Interviewer: What surface of the target does this binder cover?

Designer: The target is a DUF4430 domain-containing protein from Absicoccus. The binder, an 83-residue helical minibinder, lays its second helix along a loop and its third across the face of a sheet and the loops at its edge. All structures and binding outcomes here are computed, not measured.

Interviewer: The target sequence is: MLNAKAESTAYKVITQDDIDVQTATVTNNGITIKLWKSGHVVNANIRQSGTVSKSGYNSGLATIPEGFRPIEQQLIYYTGIAGSSANGNGKWYIDTDGSVGDFSNTTGSIERNASATWITN

The starting binder, our first template, is: SKYDDLIEFVDELKKEAKEEGNTEVEAFLSNVAEGLKEEREEYGEISKKKVKSLVFMMLDSAVQYGFKVPGPRVDAFLNKFIN

A model of the two together, with the target as the first chain:
């Protein structure tokens, strides 16, 4: 018969303030994705700046690291600003394997920003 | 290959946009086809789920240019990937 040891009276109280927030930043192809993870919840800020040379489908923009990848594909819609006017819209997708792509409906130098929240494993 | 089927579908829609005089959608769809060709060269294979997702995302964008594809036409294409 095995007995559990009665070892230490020292312990740490775990509070909400002690919960680790893991972070990551992905920068590639003019996109910057900042990630904050606590438990299974990930918050993301996504910014993409620079010249979009063509509308259409752009795959391979970035890869979300393991530990931050969504359990289901995410669609993140954006509206951009080009020059002095609102112009352009589109959406990023983030797949479960971390792949990031874009369907953009405009060209030119545009600023695109959005935030998103998803569940990770 | 599923990429080839998808690219062919996009090219058909591109022709239809051209026939309707919708040059913005024609250019958009031309660029989508090129993006798919680039992805095909890099990965070689694509899942049925990803094909379906790409179709819906592409058509969602095309509607914003005023180009709509009848539901039965989309269903006919997607039938290739139900099995």
């Amino acid at each position: 018969m095995l007995n559990a040891k009665a070892e230490s009276t020292a312990y740490k109280v775990i509070t909400q303030d002690d919960i680790d927030v893991q972070t990551a930043t992905v920068t590639n192809n003019g996109i910057t994705i900042k990630l904050w993870k606590s438990g299974h919840v990930v918050n993301a800020n996504i910014r993409q700046s620079g010249t979009v040379s063509k509308s259409g489908y752009n795959s391979g923009l970035a890869t979300i690291p393991e530990g931050f990848r969504p359990i289901e594909q995410q669609l993140i819609y954006y509206t951009g600003i080009a020059g002095s006017s609102a112009n352009g819209n589109g959406k990023w997708y983030i797949d479960t394997d971390g792949s990031v792509g874009d369907f953009s409906n405009t060209t030119g130098s545009i600023e695109r920003n959005a935030s998103a929240t998803w569940i990770t494993n | 290959s599923k990429y080839d089927d998808l690219i062919e579908f996009v090219d058909e829609l591109k022709k239809e946009a051209k026939e309707e005089g919708n040059t913005e959608v024609e250019a958009f769809l031309s660029n989508v086809a090129e993006g798919l060709k680039e992805e095909r060269e890099e990965y070689g294979e694509i899942s049925k789920k990803k094909v379906k997702s790409l179709v819906f995302m592409m058509l969602d964008s095309a509607v914003q240019y005023g180009f709509k594809v009848p539901g039965p036409r989309v269903d006919a294409f997607l039938n290739k990937f139900i099995n």

Would L36A/E39R/Y65D tighten or loosen its grip on the target?

Designer: Loosen it greatly, the predictions say. Binder L36 and E39 both lie against target Y57, with E39 hydrogen bonding to it, while binder Y65 rests on target N105 and bonds to its backbone. The variant has no reliable bound pose, and the blame can't be divided among the mutations.

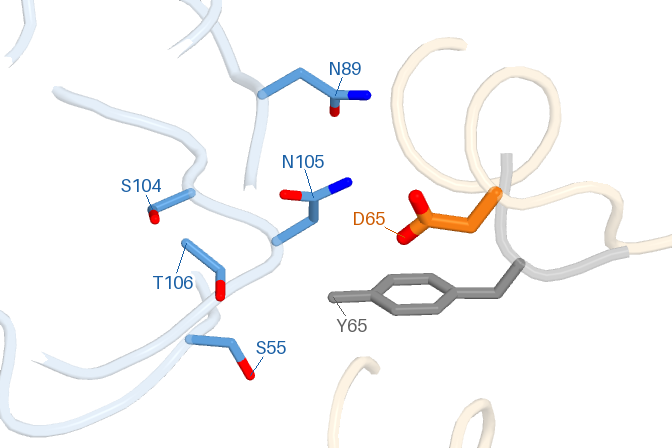
Y65D overlaid on the template's pose near target S55, S104 and N105, with the old side chain gray, the new one orange and target residues blue. Each close-up shows one of several predicted models, with close polar atoms joined by dashes; the description keeps to bonds found in a majority of the models.

Interviewer: Would ordering M57I give me a better binder than I have now?

Designer: No, a worse one is predicted. Binder M57 nestles among target L75, K91, Y93 and F103. Isoleucine touches the same residues, but the hydrogen bond from the binder's backbone to K91 disappears. Its branch next to the backbone may fit less comfortably than flexible methionine.

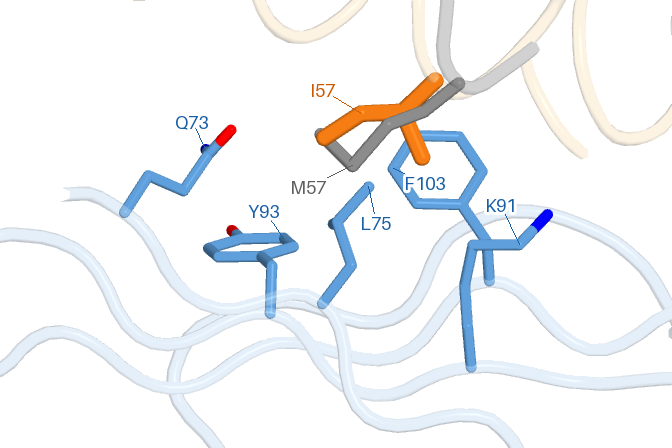
M57I among target L75, K91, Y93 and F103.

Interviewer: How would binding shift if the binder took on M58V?

Designer: It would likely weaken sharply. Binder M58 leans on the ring of target F103, and with valine the model finds no convincing complex. The shorter side chain probably can't reach as far, and valine is also a poor helix former.

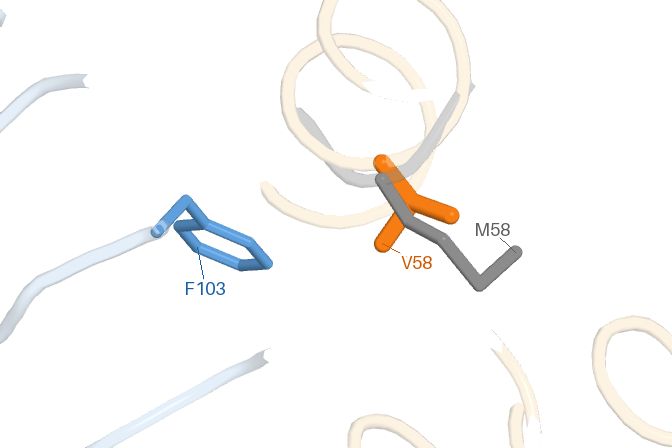
M58V beside target F103.

Interviewer: Can F28Y/Q64I/Y65R be regarded as beneficial?

Designer: No, it is predicted to be highly detrimental. Binder F28 covers target S55 and G56, Q64 hydrogen bonds to target N89, and Y65 meets target N105. The variant adds a hydroxyl at a packing site, removes an amide and swaps a ring for a charge. Any of these could explain why it has no settled pose.

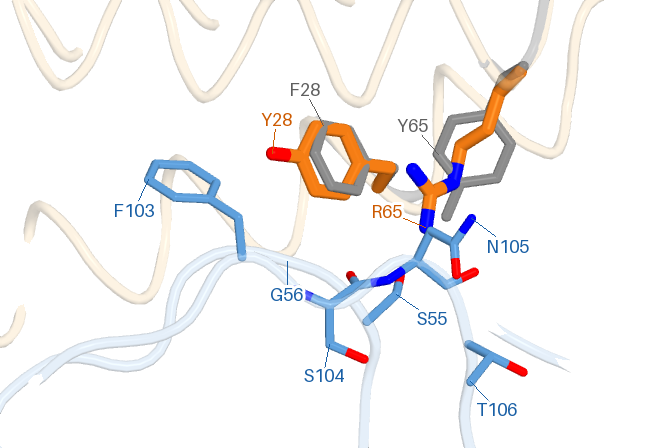
F28Y and Y65R overlaid on the template's pose near target S55, G56 and N105.

Interviewer: Would E39Q tighten or loosen the grip?

Designer: Loosen it considerably, in the model. Binder E39 hydrogen bonds to target Y57, and with glutamine the docking becomes uncertain. The two are nearly the same shape, so I infer that the charged carboxylate matters, perhaps as a stronger acceptor for the tyrosine hydroxyl.

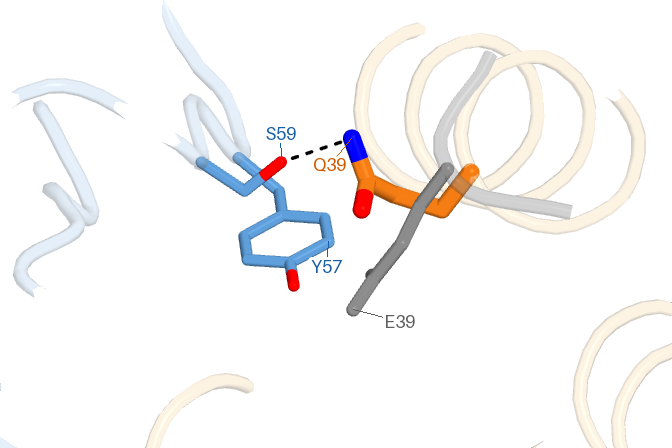
E39Q near target Y57 and S59.

Interviewer: Would ordering L36A alone give me a better binder?

Designer: No, I'd expect a far worse one. Binder L36 gives target Y57 a hydrophobic surface to lie on, and alanine yields no dependable pose, plausibly because it leaves a gap beside the ring. So this mutation is damaging even without its earlier companions.

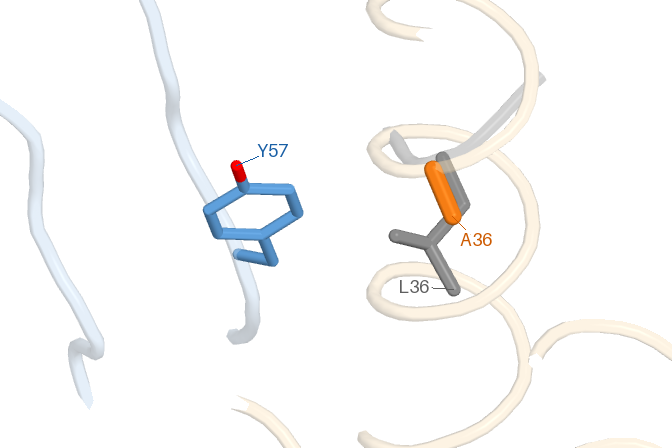
L36A next to target Y57.

Interviewer: How would binding shift with V32L/L36F/M57Y?

Designer: It would likely weaken a great deal. Binder V32 sits against target G56 and Y57, L36 against Y57, and M57 on the sheet. All become bulkier, and no clear binding arrangement emerges. Crowding is a reasonable guess, though I can't say where.

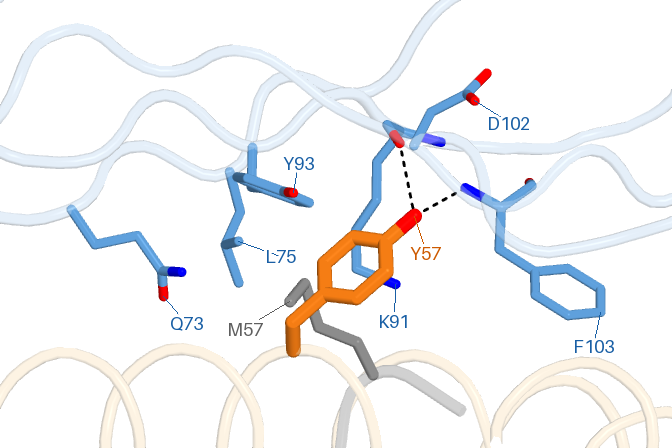
M57Y near target L75, K91, Y93 and F103.

Interviewer: Is V32I beneficial for engaging the target?

Designer: No, it is computed to be very detrimental. Isoleucine is just one carbon larger, yet the model can no longer place the binder with any certainty. Binder V32 meets target G56, which has no side chain, so it may already be as close to the loop's backbone as space allows.

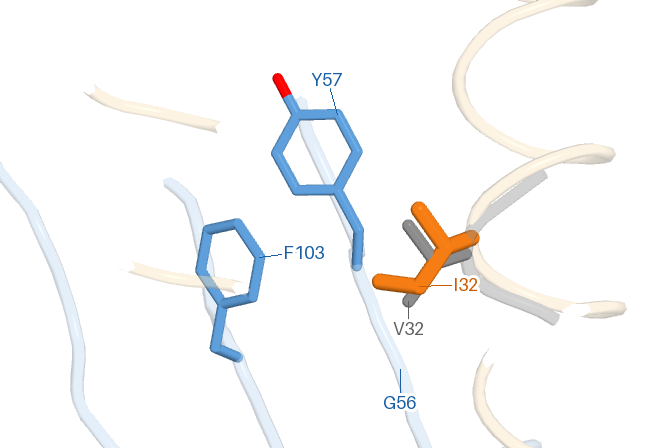
V32I near target G56, Y57 and F103.

Interviewer: Does L36M/D60R/Y65R tighten or loosen the grip?

Designer: The prediction is a much looser grip, with no trustworthy pose. Binder D60 forms a salt bridge with target K91 and a hydrogen bond with target Y77, so arginine would put like charges together. But the binder's contacts from L36 to target Y57 and from Y65 to target N105 are disturbed too, so repulsion is only one suspect.

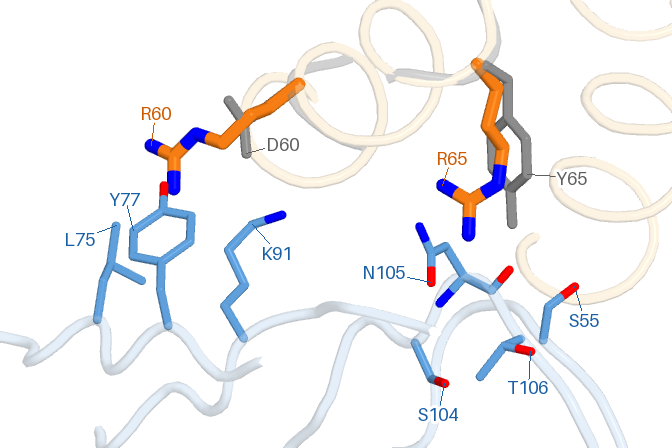
D60R and Y65R overlaid on the template's pose near target Y77, K91 and N105.

Interviewer: Would ordering G35E give me a better binder?

Designer: Yes, a better one is predicted. Binder G35 only grazes target Y57. Glutamate lies along target Y57, N58 and S59, makes a salt bridge with K54, and hydrogen bonds to both the side chain and backbone of S59. It seems to fill a vacant polar site, and may steady the helix too.

Elsewhere, binder Y65 gains a hydrogen bond to target S55 and the backbone of binder S61 gains one to target N105, while binder K50 stops touching target Y93. This variant becomes the template.

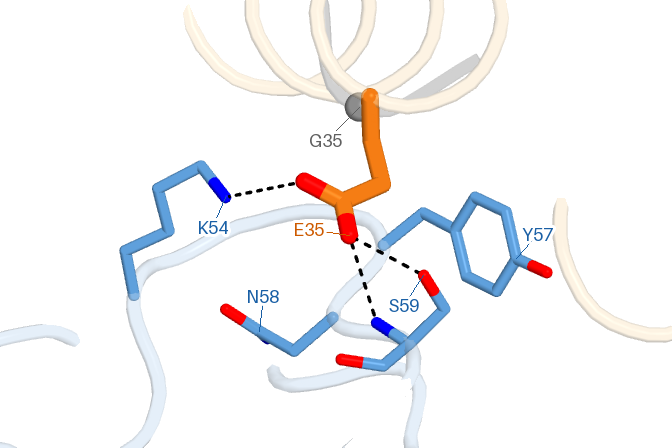
G35E with target K54, Y57, N58 and S59.

Interviewer: How would binding shift if that template took on L54Y/M57L/Q64L?

Designer: It would likely weaken severely. Binder L54 spans target Y57 and F103, M57 lies on the sheet, and Q64 now rests on target N105. No firm pose is found. Tyrosine may be too large between the target's rings, but it isn't tested alone.

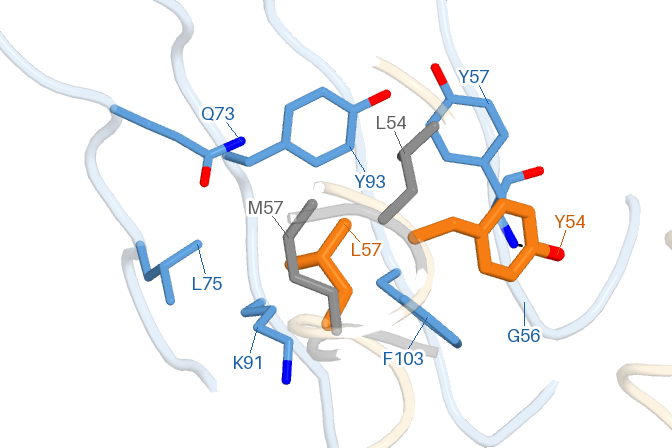
L54Y and M57L near target Y57, L75, Y93 and F103.

Interviewer: Can M58I/S61T/Q64H be regarded as beneficial?

Designer: No, it is modelled as strongly detrimental, leaving the pose unresolved. Binder M58 touches target F103, S61 bonds to target K91 and N105, and Q64 also meets N105. Isoleucine and threonine both branch next to the backbone, which could strain this helix. That echoes M58V without singling out a culprit.

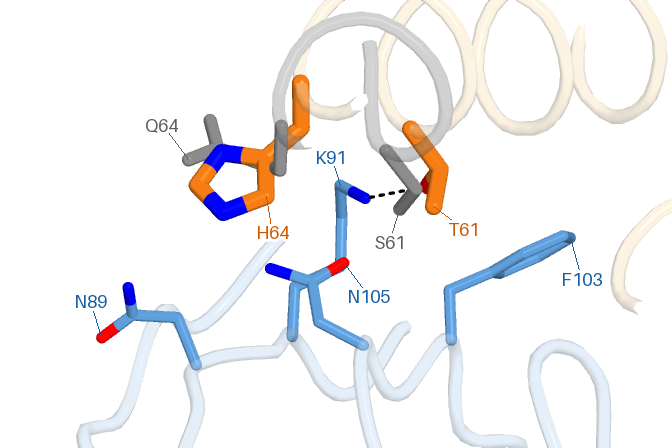
S61T and Q64H near target N89, K91 and N105.

Interviewer: Would E39A/S53R/M57F tighten or loosen the grip?

Designer: Loosen it markedly, by prediction. Alanine can't make binder E39's hydrogen bond to target Y57, a long arginine replaces the small S53 that bonds to target Q73, and a rigid ring replaces M57. No credible complex results. Given E39Q, losing the carboxylate might be enough.

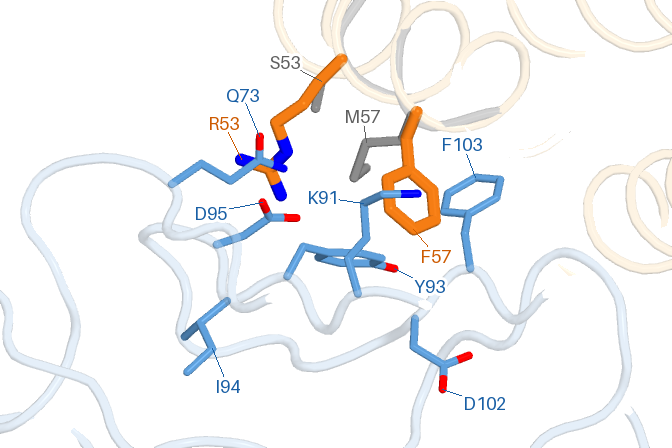
S53R and M57F overlaid on the template's pose near target Q73, Y93 and F103.

Interviewer: Would ordering E35Y/E39I/Y65S give me a better binder?

Designer: No, it is expected to be much worse. It removes the binder glutamates that engage target K54, Y57 and S59, and shrinks Y65 beside target N105. The model can't settle on a pose. Losing so much polar anchoring is a plausible cause, though the effects aren't separated.

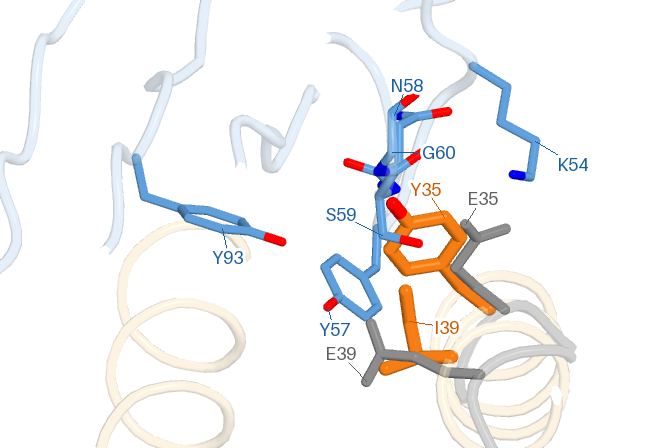
E35Y and E39I overlaid on the template's pose near target K54, Y57 and S59.

Interviewer: How would binding shift with Y65A?

Designer: It would probably weaken a lot. Binder Y65 rests on target N105 and hydrogen bonds to its backbone and to target S55. Alanine gives no well-defined complex. It drops both bulk and hydroxyl, so this doesn't tell us which matters.

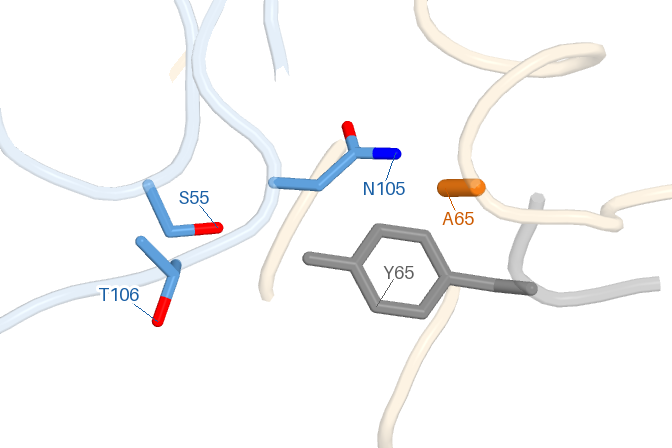
Y65A overlaid on the template's pose near target S55, N105 and T106.

Interviewer: Is N31E/K50I/L54Q beneficial?

Designer: No, the predicted harm is large, and the binder's placement is in doubt. Binder N31 lies against target K54 and G56, and K50 pairs with target D95. The variant gives up that salt bridge and puts a polar side chain where binder L54 meets target Y57 and F103. Either could outweigh any attraction between the new glutamate and target K54.

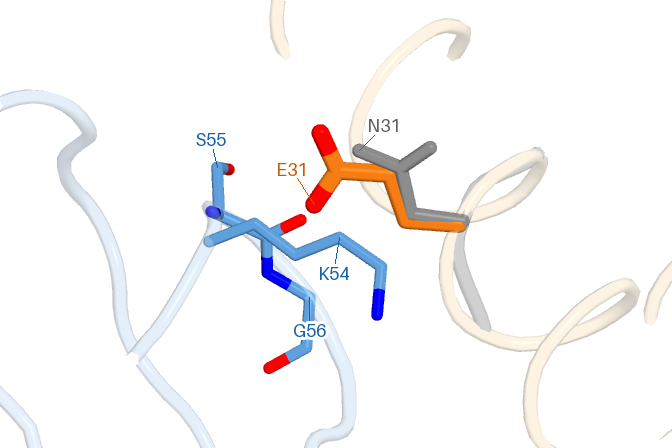
N31E overlaid on the template's pose near target K54, S55 and G56.

Interviewer: Would A62L tighten or loosen the grip?

Designer: Tighten it, according to the model. Neither alanine nor leucine there makes steady contact with the target, and the only gain is binder D60 settling against target K91. The contacts don't really explain the result; leucine may improve the binder's internal packing. A62L joins G35E in the template.

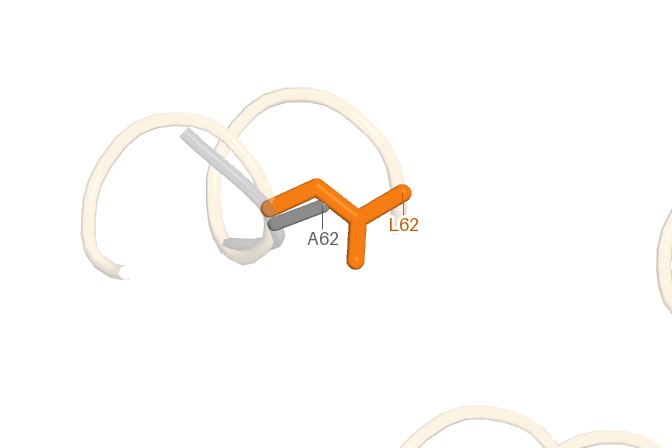
A62L, with no target residue close enough to be drawn.

Interviewer: Would ordering A27E/N31G/Y65L give me a better binder?

Designer: Yes, it is predicted to be better. Binder A27 has no steady contact, and glutamate merely brushes target S55. Binder N31 lies on target K54, S55 and G56 and bonds to the backbone of Y57; glycine trades that for a backbone hydrogen bond to K54. Leucine at binder position 65 still rests on target N105 without tyrosine's hydrogen bonds, and binder S61 also loses its bond to N105.

Meanwhile binder F28 gains contact with target S104, E34 with target K54, and D60 with target Y77. Glycine may let the helix seat closer, but no single mutation can take the credit. All are carried forward.

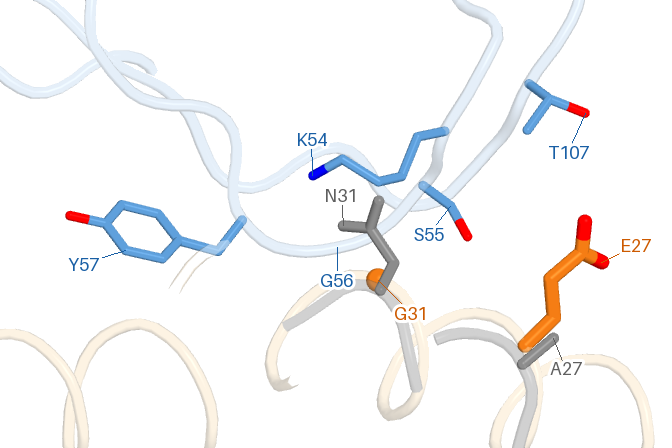
A27E and N31G near target K54, S55, G56 and Y57.

Interviewer: Which design is best overall?

Designer: That one, A27E/N31G/G35E/A62L/Y65L. It is predicted to bind far better than the start, with a confidently modelled interface.

Its sequence is: SKYDDLIEFVDELKKEAKEEGNTEVEEFLSGVAEELKEEREEYGEISKKKVKSLVFMMLDSLVQLGFKVPGPRVDAFLNKFIN

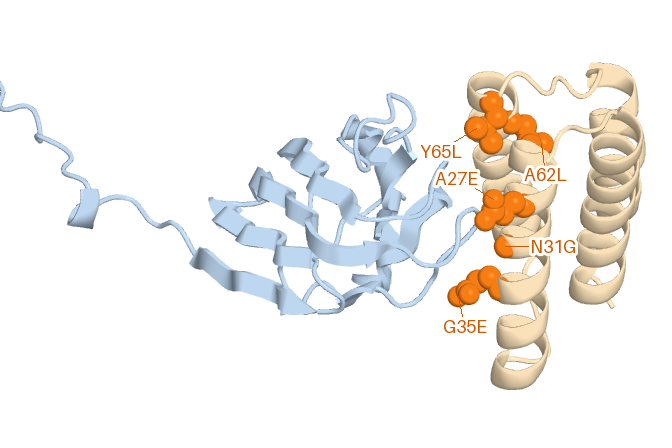
The final complex, with the target pale blue, the binder pale orange and side chains that differ from the start as orange spheres.

Interviewer: So what does this target want from a binder?

Designer: The predictions favor a close hydrophobic fit around target Y57 and F103: binder V32, L36 and L54 at the tyrosine, and flexible M57 and M58 on the sheet. They also favor glutamates at binder positions 35 and 39 for the target loop from K54 to S59, and leucine at 62, away from direct contact.

Binder position 65 seems to need bulk against target N105, though leucine serves in place of tyrosine alongside E27 and G31. Binder F28, S53, S61 and the salt bridges from K50 to target D95 and D60 to target K91 persist, but none is tested alone.

The predictions argue against enlarging binder V32, trimming L36 or Y65 to alanine, neutralizing E39, or replacing M57 or M58 with side chains that branch next to the backbone.